# A nanobody interface with an ArnR1-like winged helix-turn-helix protein

Target, an ArnR1-like winged helix-turn-helix domain-containing protein from a Candidatus Bathyarchaeota archaeon (possibly a single domain of it): MVPKKMKRRSKLEIYLDILEAVSKTGKLTHIGNMANLSWKDAVKHLEFLKNKGFVETVKTGNGREEYKLTQKGYEALETLQKITDALAPKLTY

Starting nanobody (VHH): QVQLVESGGGLVQPGGSLRLSCAASGFSLRYASTAWFRQAPGKEREGVSWLRAADDTLTYVDSVKDRFTISRHNANNTVYLQMNMLKPEDTAIYYCAAVYTHEEVREPSEFAYWGQGTQVTVSS

Backbone model:
């Protein structure tokens, strides 16, 4: 069986994975896990995306800070996902 | 620039079925939490069904559970409400609503985008 991961992701692939993770959860540890990133790398990339206006932080009802996508972030996620889908090899069907 | 348009309402006899559609333009429902609300004459708008964007969890108010089904079809950017075993009590204007969030949302004030509504009348 061929190993599942043979090659490092491009930065755009990493940002797609992070944006998608943030669309599902605001918790840093969950984002890192879903995007297959160390805590340190997840924070670094999230701060970059925050500075670009794709991500923001919010306080939850229990006082924790969590991440969420901005409107611009949702638009970027949608665009990257459409491009990735269009370029993916045909799977089943 | 963002628009939701409901359709599929009408007059139906008790026990009948209708399928409501909510077509979105100007944004994608793939990443949006969506919901159906309804408002009967003289009553407050109430939630009927919710589809959470983060995990595709479906939730229903007890009075419609097992009779109504919410679904999302990304290919045509539309959310549906299949309504079976309709009762006179289901008579209302039905509204589609959406919001970009991964949080669970329930109340009308938590939704950013709204349709104009479609009338459903269940009468003999």
């Amino acid at each position: 069986m061929v190993p599942k991961k043979m090659k490092r992701r491009s930065k755009l692939e990493i940002y797609l994975d992070i944006l998608e993770a943030v669309s599902k959860t605001g918790k840093l540890t969950h984002i890192g896990n879903m995007a297959n990133l160390s805590w340190k790398d997840a924070v670094k990339h999230l701060e970059f995306l925050k500075n670009k206006g794709f991500v923001e932080t919010v306080k939850t009802g229990n006082g924790r800070e969590e991440y969420k996508l901005t409107q611009k972030g949702y638009e970027a996620l949608e665009t990257l996902q459409k491009i990735t889908d269009a370029l993916a090899p045909k799977l089943t069907y | 620039q963002v628009q939701l348009v409901e359709s599929g309402g009408g007059l139906v006899q008790p026990g009948g079925s209708l399928r409501l559609s909510c077509a979105a333009s100007g944004f994608s429902l793939r990443y949006a939490s969506t919901a159906w609300f309804r408002q009967a004459p003289g009553k407050e708008r109430e939630g009927v069904s919710w589809l959470r964007a983060a995990d595709d969890t479906l939730t229903y108010v007890d009075s419609v559970k097992d009779r109504f089904t919410i679904s999302r079809h990304n290919a045509n950017n539309t959310v549906y409400l299949q309504m079976n075993m309709l009762k006179p009590e289901d008579t209302a204007i039905y509204y589609c609503a959406a919001v970009y969030t991964h949080e669970e949302v329930r109340e009308p004030s938590e939704f950013a985008y709204w349709g104009q509504g479609t009338q459903v009348t269940v009468s003999s």

The site on the target comprises a helical stretch from Glu20 to Lys24, the loop at Thr25 and Gly26, a strand from Glu66 to Leu69, and a helix face bearing Gln71, Tyr74, Leu77, Glu78 and Gln81. Numbering is sequential along each chain and follows no antibody scheme.

All structures and outcomes here are computed, with no affinity measurements behind them. Each step makes one or two swaps in the current lead, the best binder so far, which is initially the starting nanobody.

## Contacts along the target's helices

The first step puts leucine in place of both Ala54, a CDR2 residue resting against target Lys24, and Tyr100, a CDR3 residue lying on target Gln71 and Tyr74. For this binder, predicted association is strongly disfavored relative to the current lead. No reliable pose emerges, and either added bulk at 54 or the missing ring at 100 could be responsible.

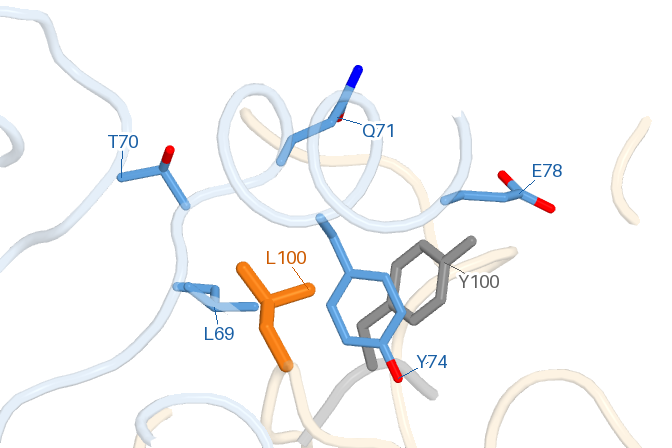
Leucine in place of Tyr100 near target Gln71, Tyr74 and Glu78, with the old side chain gray, the new one orange and target residues blue. The close-ups each come from a single predicted structure, whose polar contacts are dashed; the discussion ignores those that don't recur across predictions.

Next comes tryptophan in place of Tyr31, a CDR1 residue that sits against target Tyr74 and Leu77. Relative to the current lead, the swap weakens predicted association. The binding mode becomes uncertain, perhaps because the larger ring fits poorly between the helices.

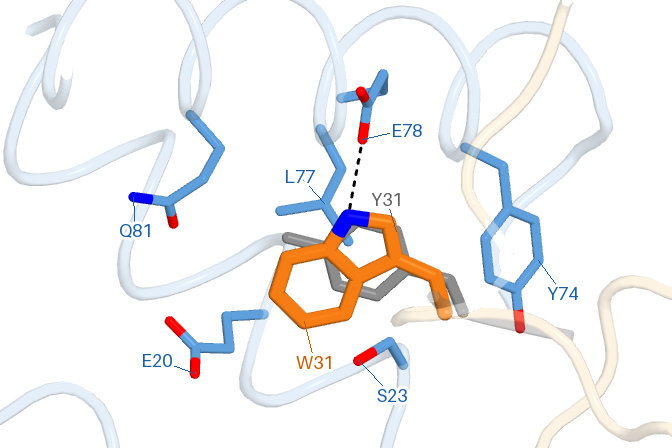
Tryptophan in place of Tyr31, with target Glu20, Tyr74, Leu77 and Gln81.

Alanine in place of Arg30 is paired with glutamine in place of Tyr113. Arg30, in CDR1, contacts target Gln81 and forms a salt bridge with Asp85, while Tyr113, in CDR3, only grazes target Gln71. The predicted effect on binding is very unfavorable. No dependable complex is found; losing the salt bridge is a plausible cause, but the swaps are not separated.

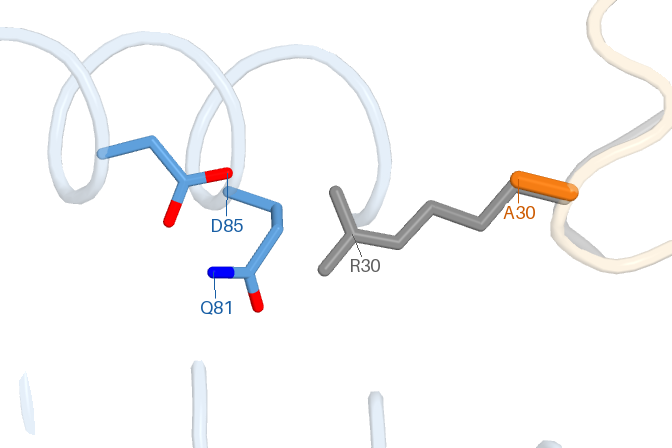
Alanine in place of Arg30, overlaid on the earlier pose beside target Gln81 and Asp85.

## CDR3 and the target's loop and strand

This step puts arginine in place of His102, which lies against target Ser23, Lys24 and Thr25 and hydrogen-bonds to the backbone of Tyr67. Predicted association is favored over the current lead, and Arg102 is carried forward. It keeps those contacts and adds a hydrogen bond to the backbone of target Val22, while its own backbone bonds to target Tyr74. The long guanidinium-tipped side chain probably suits the free carbonyl oxygens at the end of the helix.

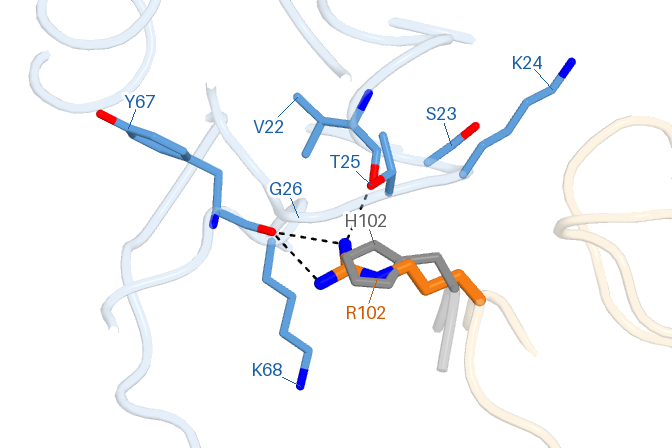
Arginine in place of His102, with target Val22 through Gly26, Tyr67 and Lys68.

In the current lead, binder Tyr100 lies on target Tyr74 and hydrogen-bonds to Glu78. Glutamate in place of Tyr100 greatly weakens predicted association. The model cannot settle on a pose, plausibly because the swap removes the ring and brings a negative charge near Glu78.

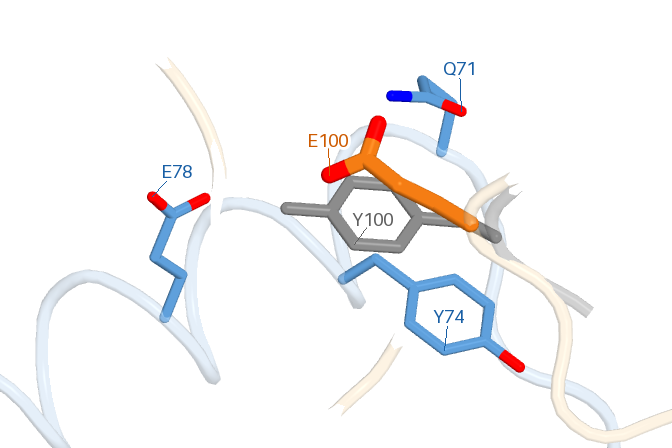
Glutamate in place of Tyr100, overlaid on the earlier pose near target Gln71, Tyr74 and Glu78.

The next swap is aspartate in place of Arg102, the residue linking the target backbone at Val22 and Tyr67. Its computed effect on binding is strongly unfavorable. No credible pose remains, probably because a short carboxylate cannot donate hydrogen bonds to carbonyls.

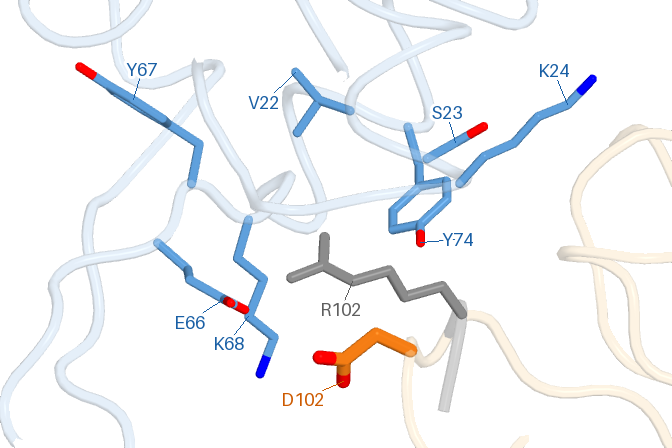
Aspartate in place of Arg102, overlaid on the earlier pose near target Val22, Lys24 and Tyr67.

Threonine in place of Arg102 sets a small, neutral side chain at the same backbone site. Predicted association is heavily disfavored relative to the current lead. The binder lacks a secure placement, and threonine is likely too short to span the site.

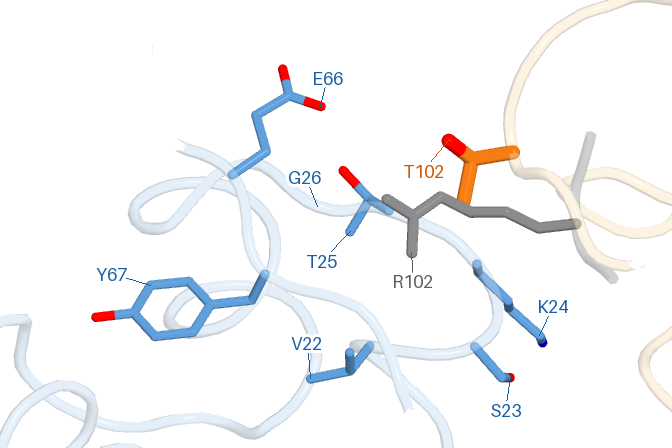
Threonine in place of Arg102, with target Val22 through Gly26 and Tyr67.

## The surface around target Tyr74

Leucine in place of Tyr31 is combined with methionine in place of Tyr100. In the current lead, Tyr31 touches target Glu20, Tyr74, Leu77 and Gln81 and hydrogen-bonds to Gln81, while Tyr100 meets target Tyr74 and Glu78. Together the swaps sharply weaken modelled association. The pose is unresolved, and although each swap removes a ring and a hydroxyl, their shares of the loss are unknown.

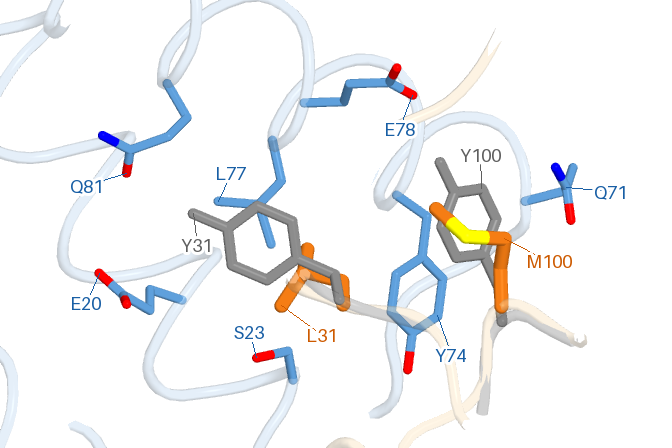
Leucine in place of Tyr31 and methionine in place of Tyr100, overlaid on the earlier pose around target Tyr74, Glu78 and Gln81.

Valine in place of Tyr100 changes only the binder's contact with target Tyr74 and Glu78. The expected effect on binding is very unfavorable. No trustworthy pose results, suggesting that a small hydrophobic group cannot replace a side chain that both covers Tyr74 and donates a hydrogen bond.

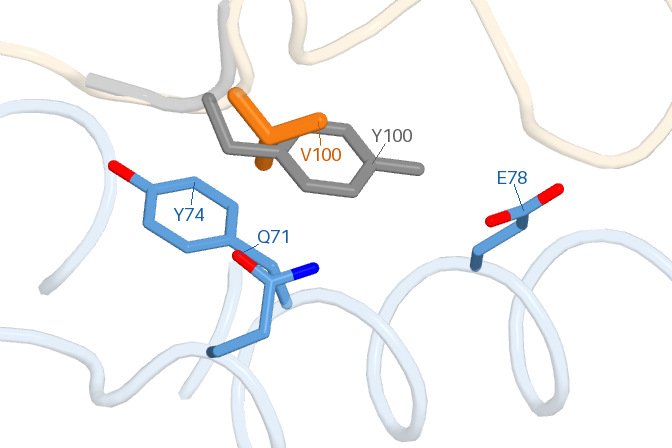
Valine in place of Tyr100, overlaid on the earlier pose near target Gln71, Tyr74 and Glu78.

The following step puts leucine in place of Thr101, a CDR3 residue that merely brushes target Tyr74. Predicted association is strongly disfavored relative to the current lead. The complex is poorly defined, which so light a contact does not explain; threonine may help shape the loop.

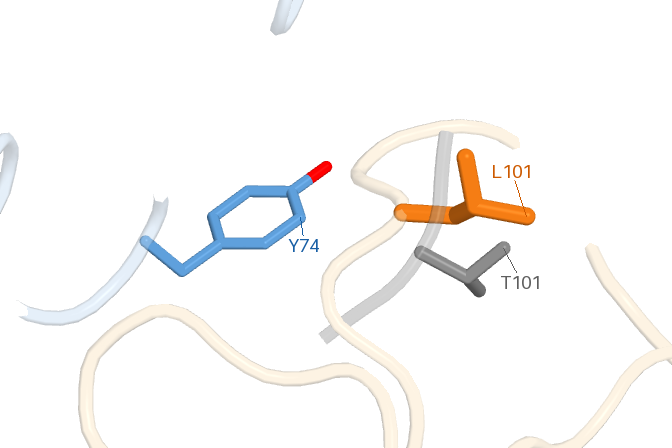
Leucine in place of Thr101, beside target Tyr74.

Arginine in place of Tyr100 again alters the residue facing target Tyr74 and Glu78. Relative to the current lead, it strengthens predicted association and is retained. Arg100 rests on target Gln71 and Tyr74, hydrogen-bonds to Gln71 and forms a salt bridge with Glu78, although the backbone bond from binder Arg102 to Tyr74 is lost. Arginine likely preserves tyrosine's reach and flat contact surface while adding a complementary charge.

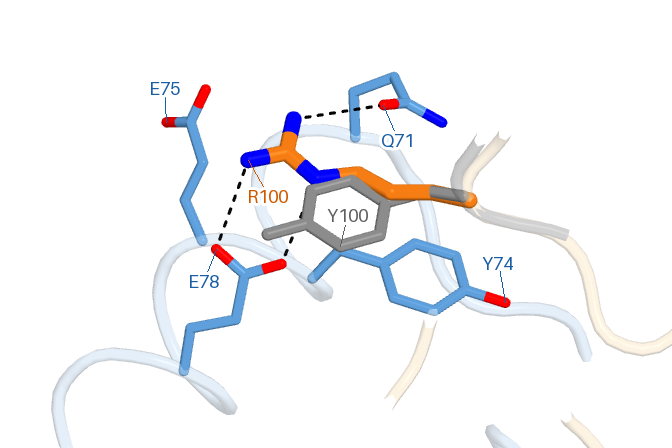
Arginine in place of Tyr100, with target Gln71, Tyr74, Glu75 and Glu78.

## The edges of the interface

This step puts aspartate in place of Glu103, a CDR3 residue with no persistent target contact. The predicted effect on binding is about neutral, so the current lead stands. Asp103 forms a salt bridge with target Lys68, which binder Arg102 now also touches, but the backbone bond from binder Ser28 to target Glu78 disappears. The gains and loss may offset each other.

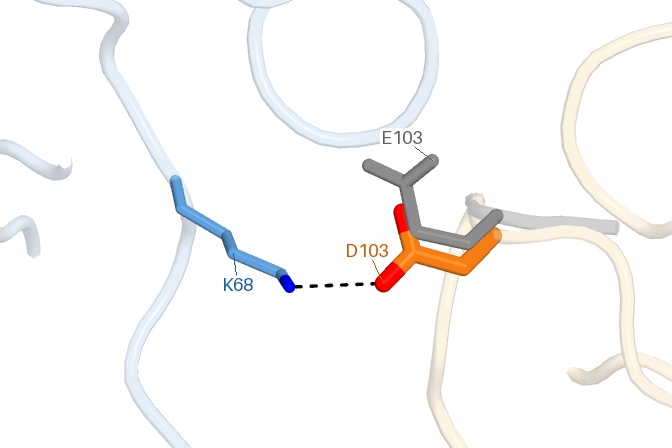
Aspartate in place of Glu103, beside target Lys68.

Aspartate in place of Glu103 is then paired with valine in place of Phe27, a CDR1 residue in marginal contact with target Glu78. Predicted association is favored over the current lead, and both swaps are kept. Asp103 and Arg102 again engage target Lys68; binder Tyr31 gains a hydrogen bond to target Glu20, and the backbone of Arg100 gains one to target Gln71. Since aspartate alone is neutral, valine appears to make the difference, at least alongside it. Val27 still only skims Glu78, so it may act by letting CDR1 settle differently.

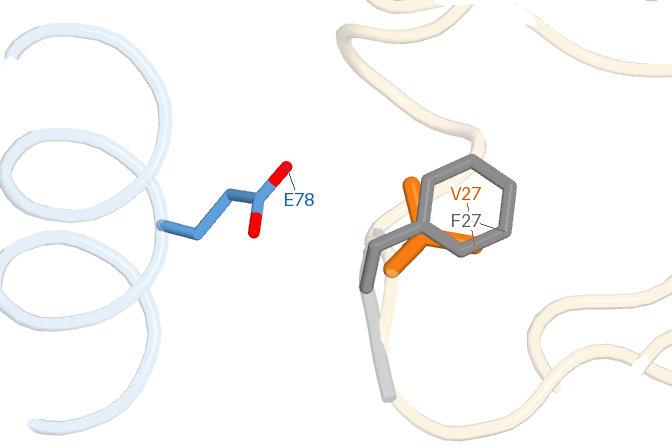
Valine in place of Phe27, near target Glu78.

## CDR3 and CDR1 across the site

In the current lead, binder Arg102 bonds to the target backbone at Val22 and Tyr67, touches Ser23 through Thr25 and Lys68, and again has its backbone bond to Tyr74. Glutamate in place of Arg102 greatly weakens predicted association. No firm pose is obtained; glutamate reaches farther than aspartate but presumably suffers the same mismatch with carbonyl oxygens.

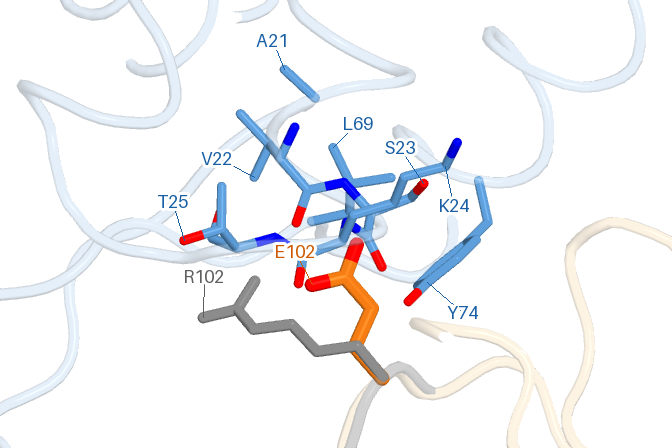
Glutamate in place of Arg102, overlaid on the earlier pose near target Val22 through Thr25 and Tyr74.

Leucine in place of Arg100 comes with serine in place of Asp103. Arg100 contacts target Gln71 and Tyr74 and pairs with Glu78, while Asp103 pairs with target Lys68. The computed effect on binding is strongly unfavorable. The placement is uncertain, and with both charges removed, this step cannot assign the loss to either.

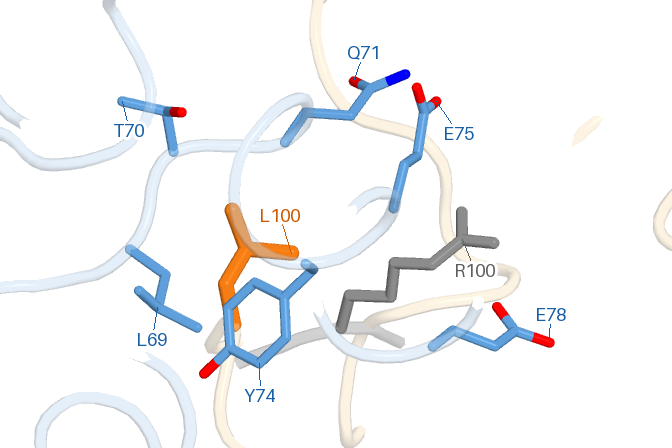
Leucine in place of Arg100, with target Gln71, Tyr74 and Glu78.

Next is glycine in place of Tyr31, which hydrogen-bonds to target Glu20 and Gln81 and lies against Tyr74 and Leu77. Predicted association is heavily disfavored relative to the current lead. No convincing pose remains, probably because glycine empties the space between the helices and loosens CDR1.

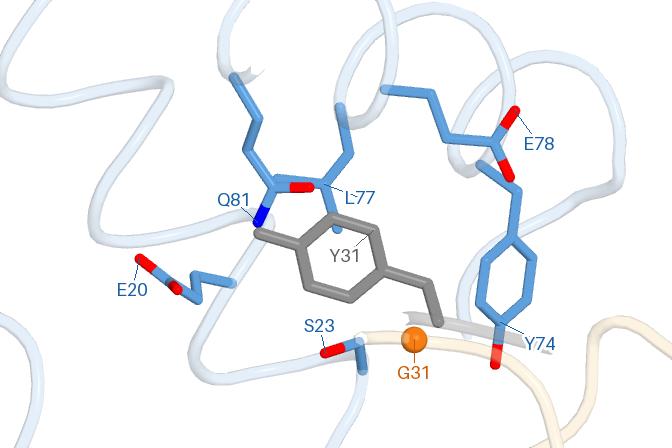
Glycine in place of Tyr31, with target Glu20, Tyr74, Leu77 and Gln81.

Lysine in place of Arg102 keeps a positive charge facing the target backbone at Val22 and Tyr67. The swap sharply weakens modelled association. The binder has no reliable orientation, so charge alone seems insufficient; lysine lacks the flat, nitrogen-rich group that arginine and histidine both offer.

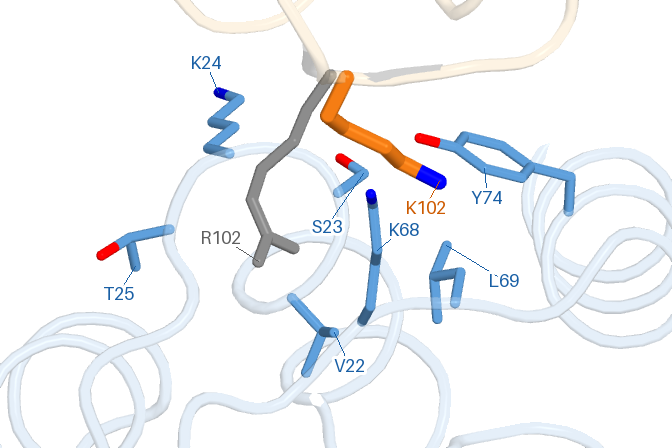
Lysine in place of Arg102, overlaid on the earlier pose near target Val22 through Thr25, Lys68 and Tyr74.

Serine in place of Asp103, the salt-bridge partner of target Lys68, is then made on its own. The predicted effect on binding is very unfavorable, and no well-defined complex emerges. Because Glu103 serves in earlier leads without a steady contact, negative charge here may matter more than the particular salt bridge.

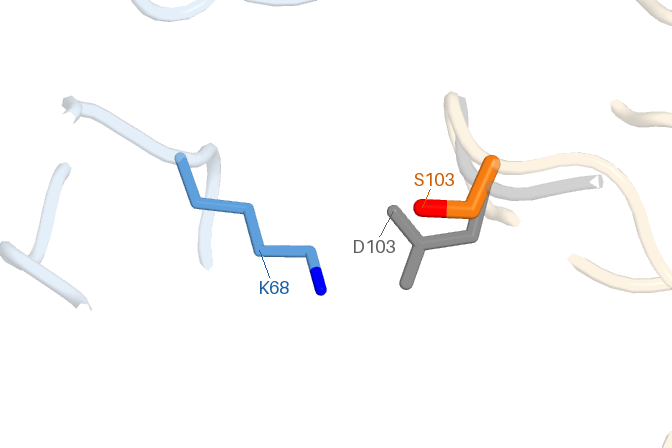
Serine in place of Asp103, overlaid on the earlier pose beside target Lys68.

## The resulting complex

The best design overall carries Val27, Arg100, Arg102 and Asp103. Its interface is modelled with confidence, and its predicted binding is far better than that of the starting nanobody.

Final sequence: QVQLVESGGGLVQPGGSLRLSCAASGVSLRYASTAWFRQAPGKEREGVSWLRAADDTLTYVDSVKDRFTISRHNANNTVYLQMNMLKPEDTAIYYCAAVRTRDEVREPSEFAYWGQGTQVTVSS

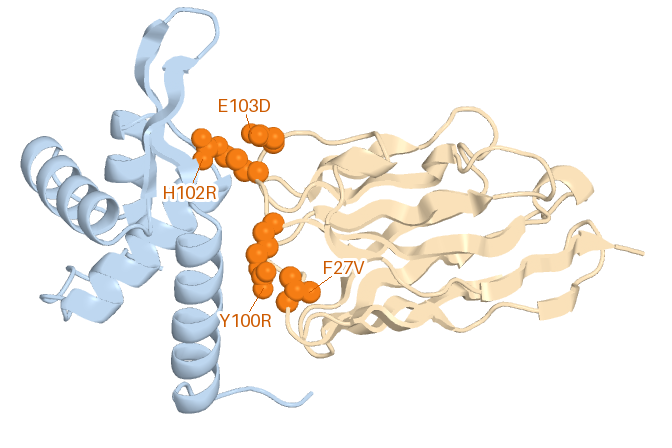
The final complex, with the target pale blue, the binder pale orange and the side chains that differ from the start as orange spheres.

## What the target asks of a binder

The predictions favor an interface carried by binder positions 31, 100, 102 and 103. At 31 they favor tyrosine, with its ring against target Tyr74 and Leu77 and hydrogen bonds to Glu20 and Gln81. At 100 they favor a long hydrogen-bond donor that covers target Tyr74 and reaches Glu78, with arginine ahead of tyrosine. At 102 they favor arginine over histidine for engaging the target backbone at Val22 and Tyr67, and at 103 an acidic residue near target Lys68.

In supporting roles, the favored design has Val27 together with Asp103, keeps Thr101, and retains Ser28 against target Glu78 and Arg30, which now pairs with target Glu20. The predictions argue against tryptophan or glycine at 31, glutamate or valine at 100, leucine at 101, acidic residues, threonine or lysine at 102, and serine at 103.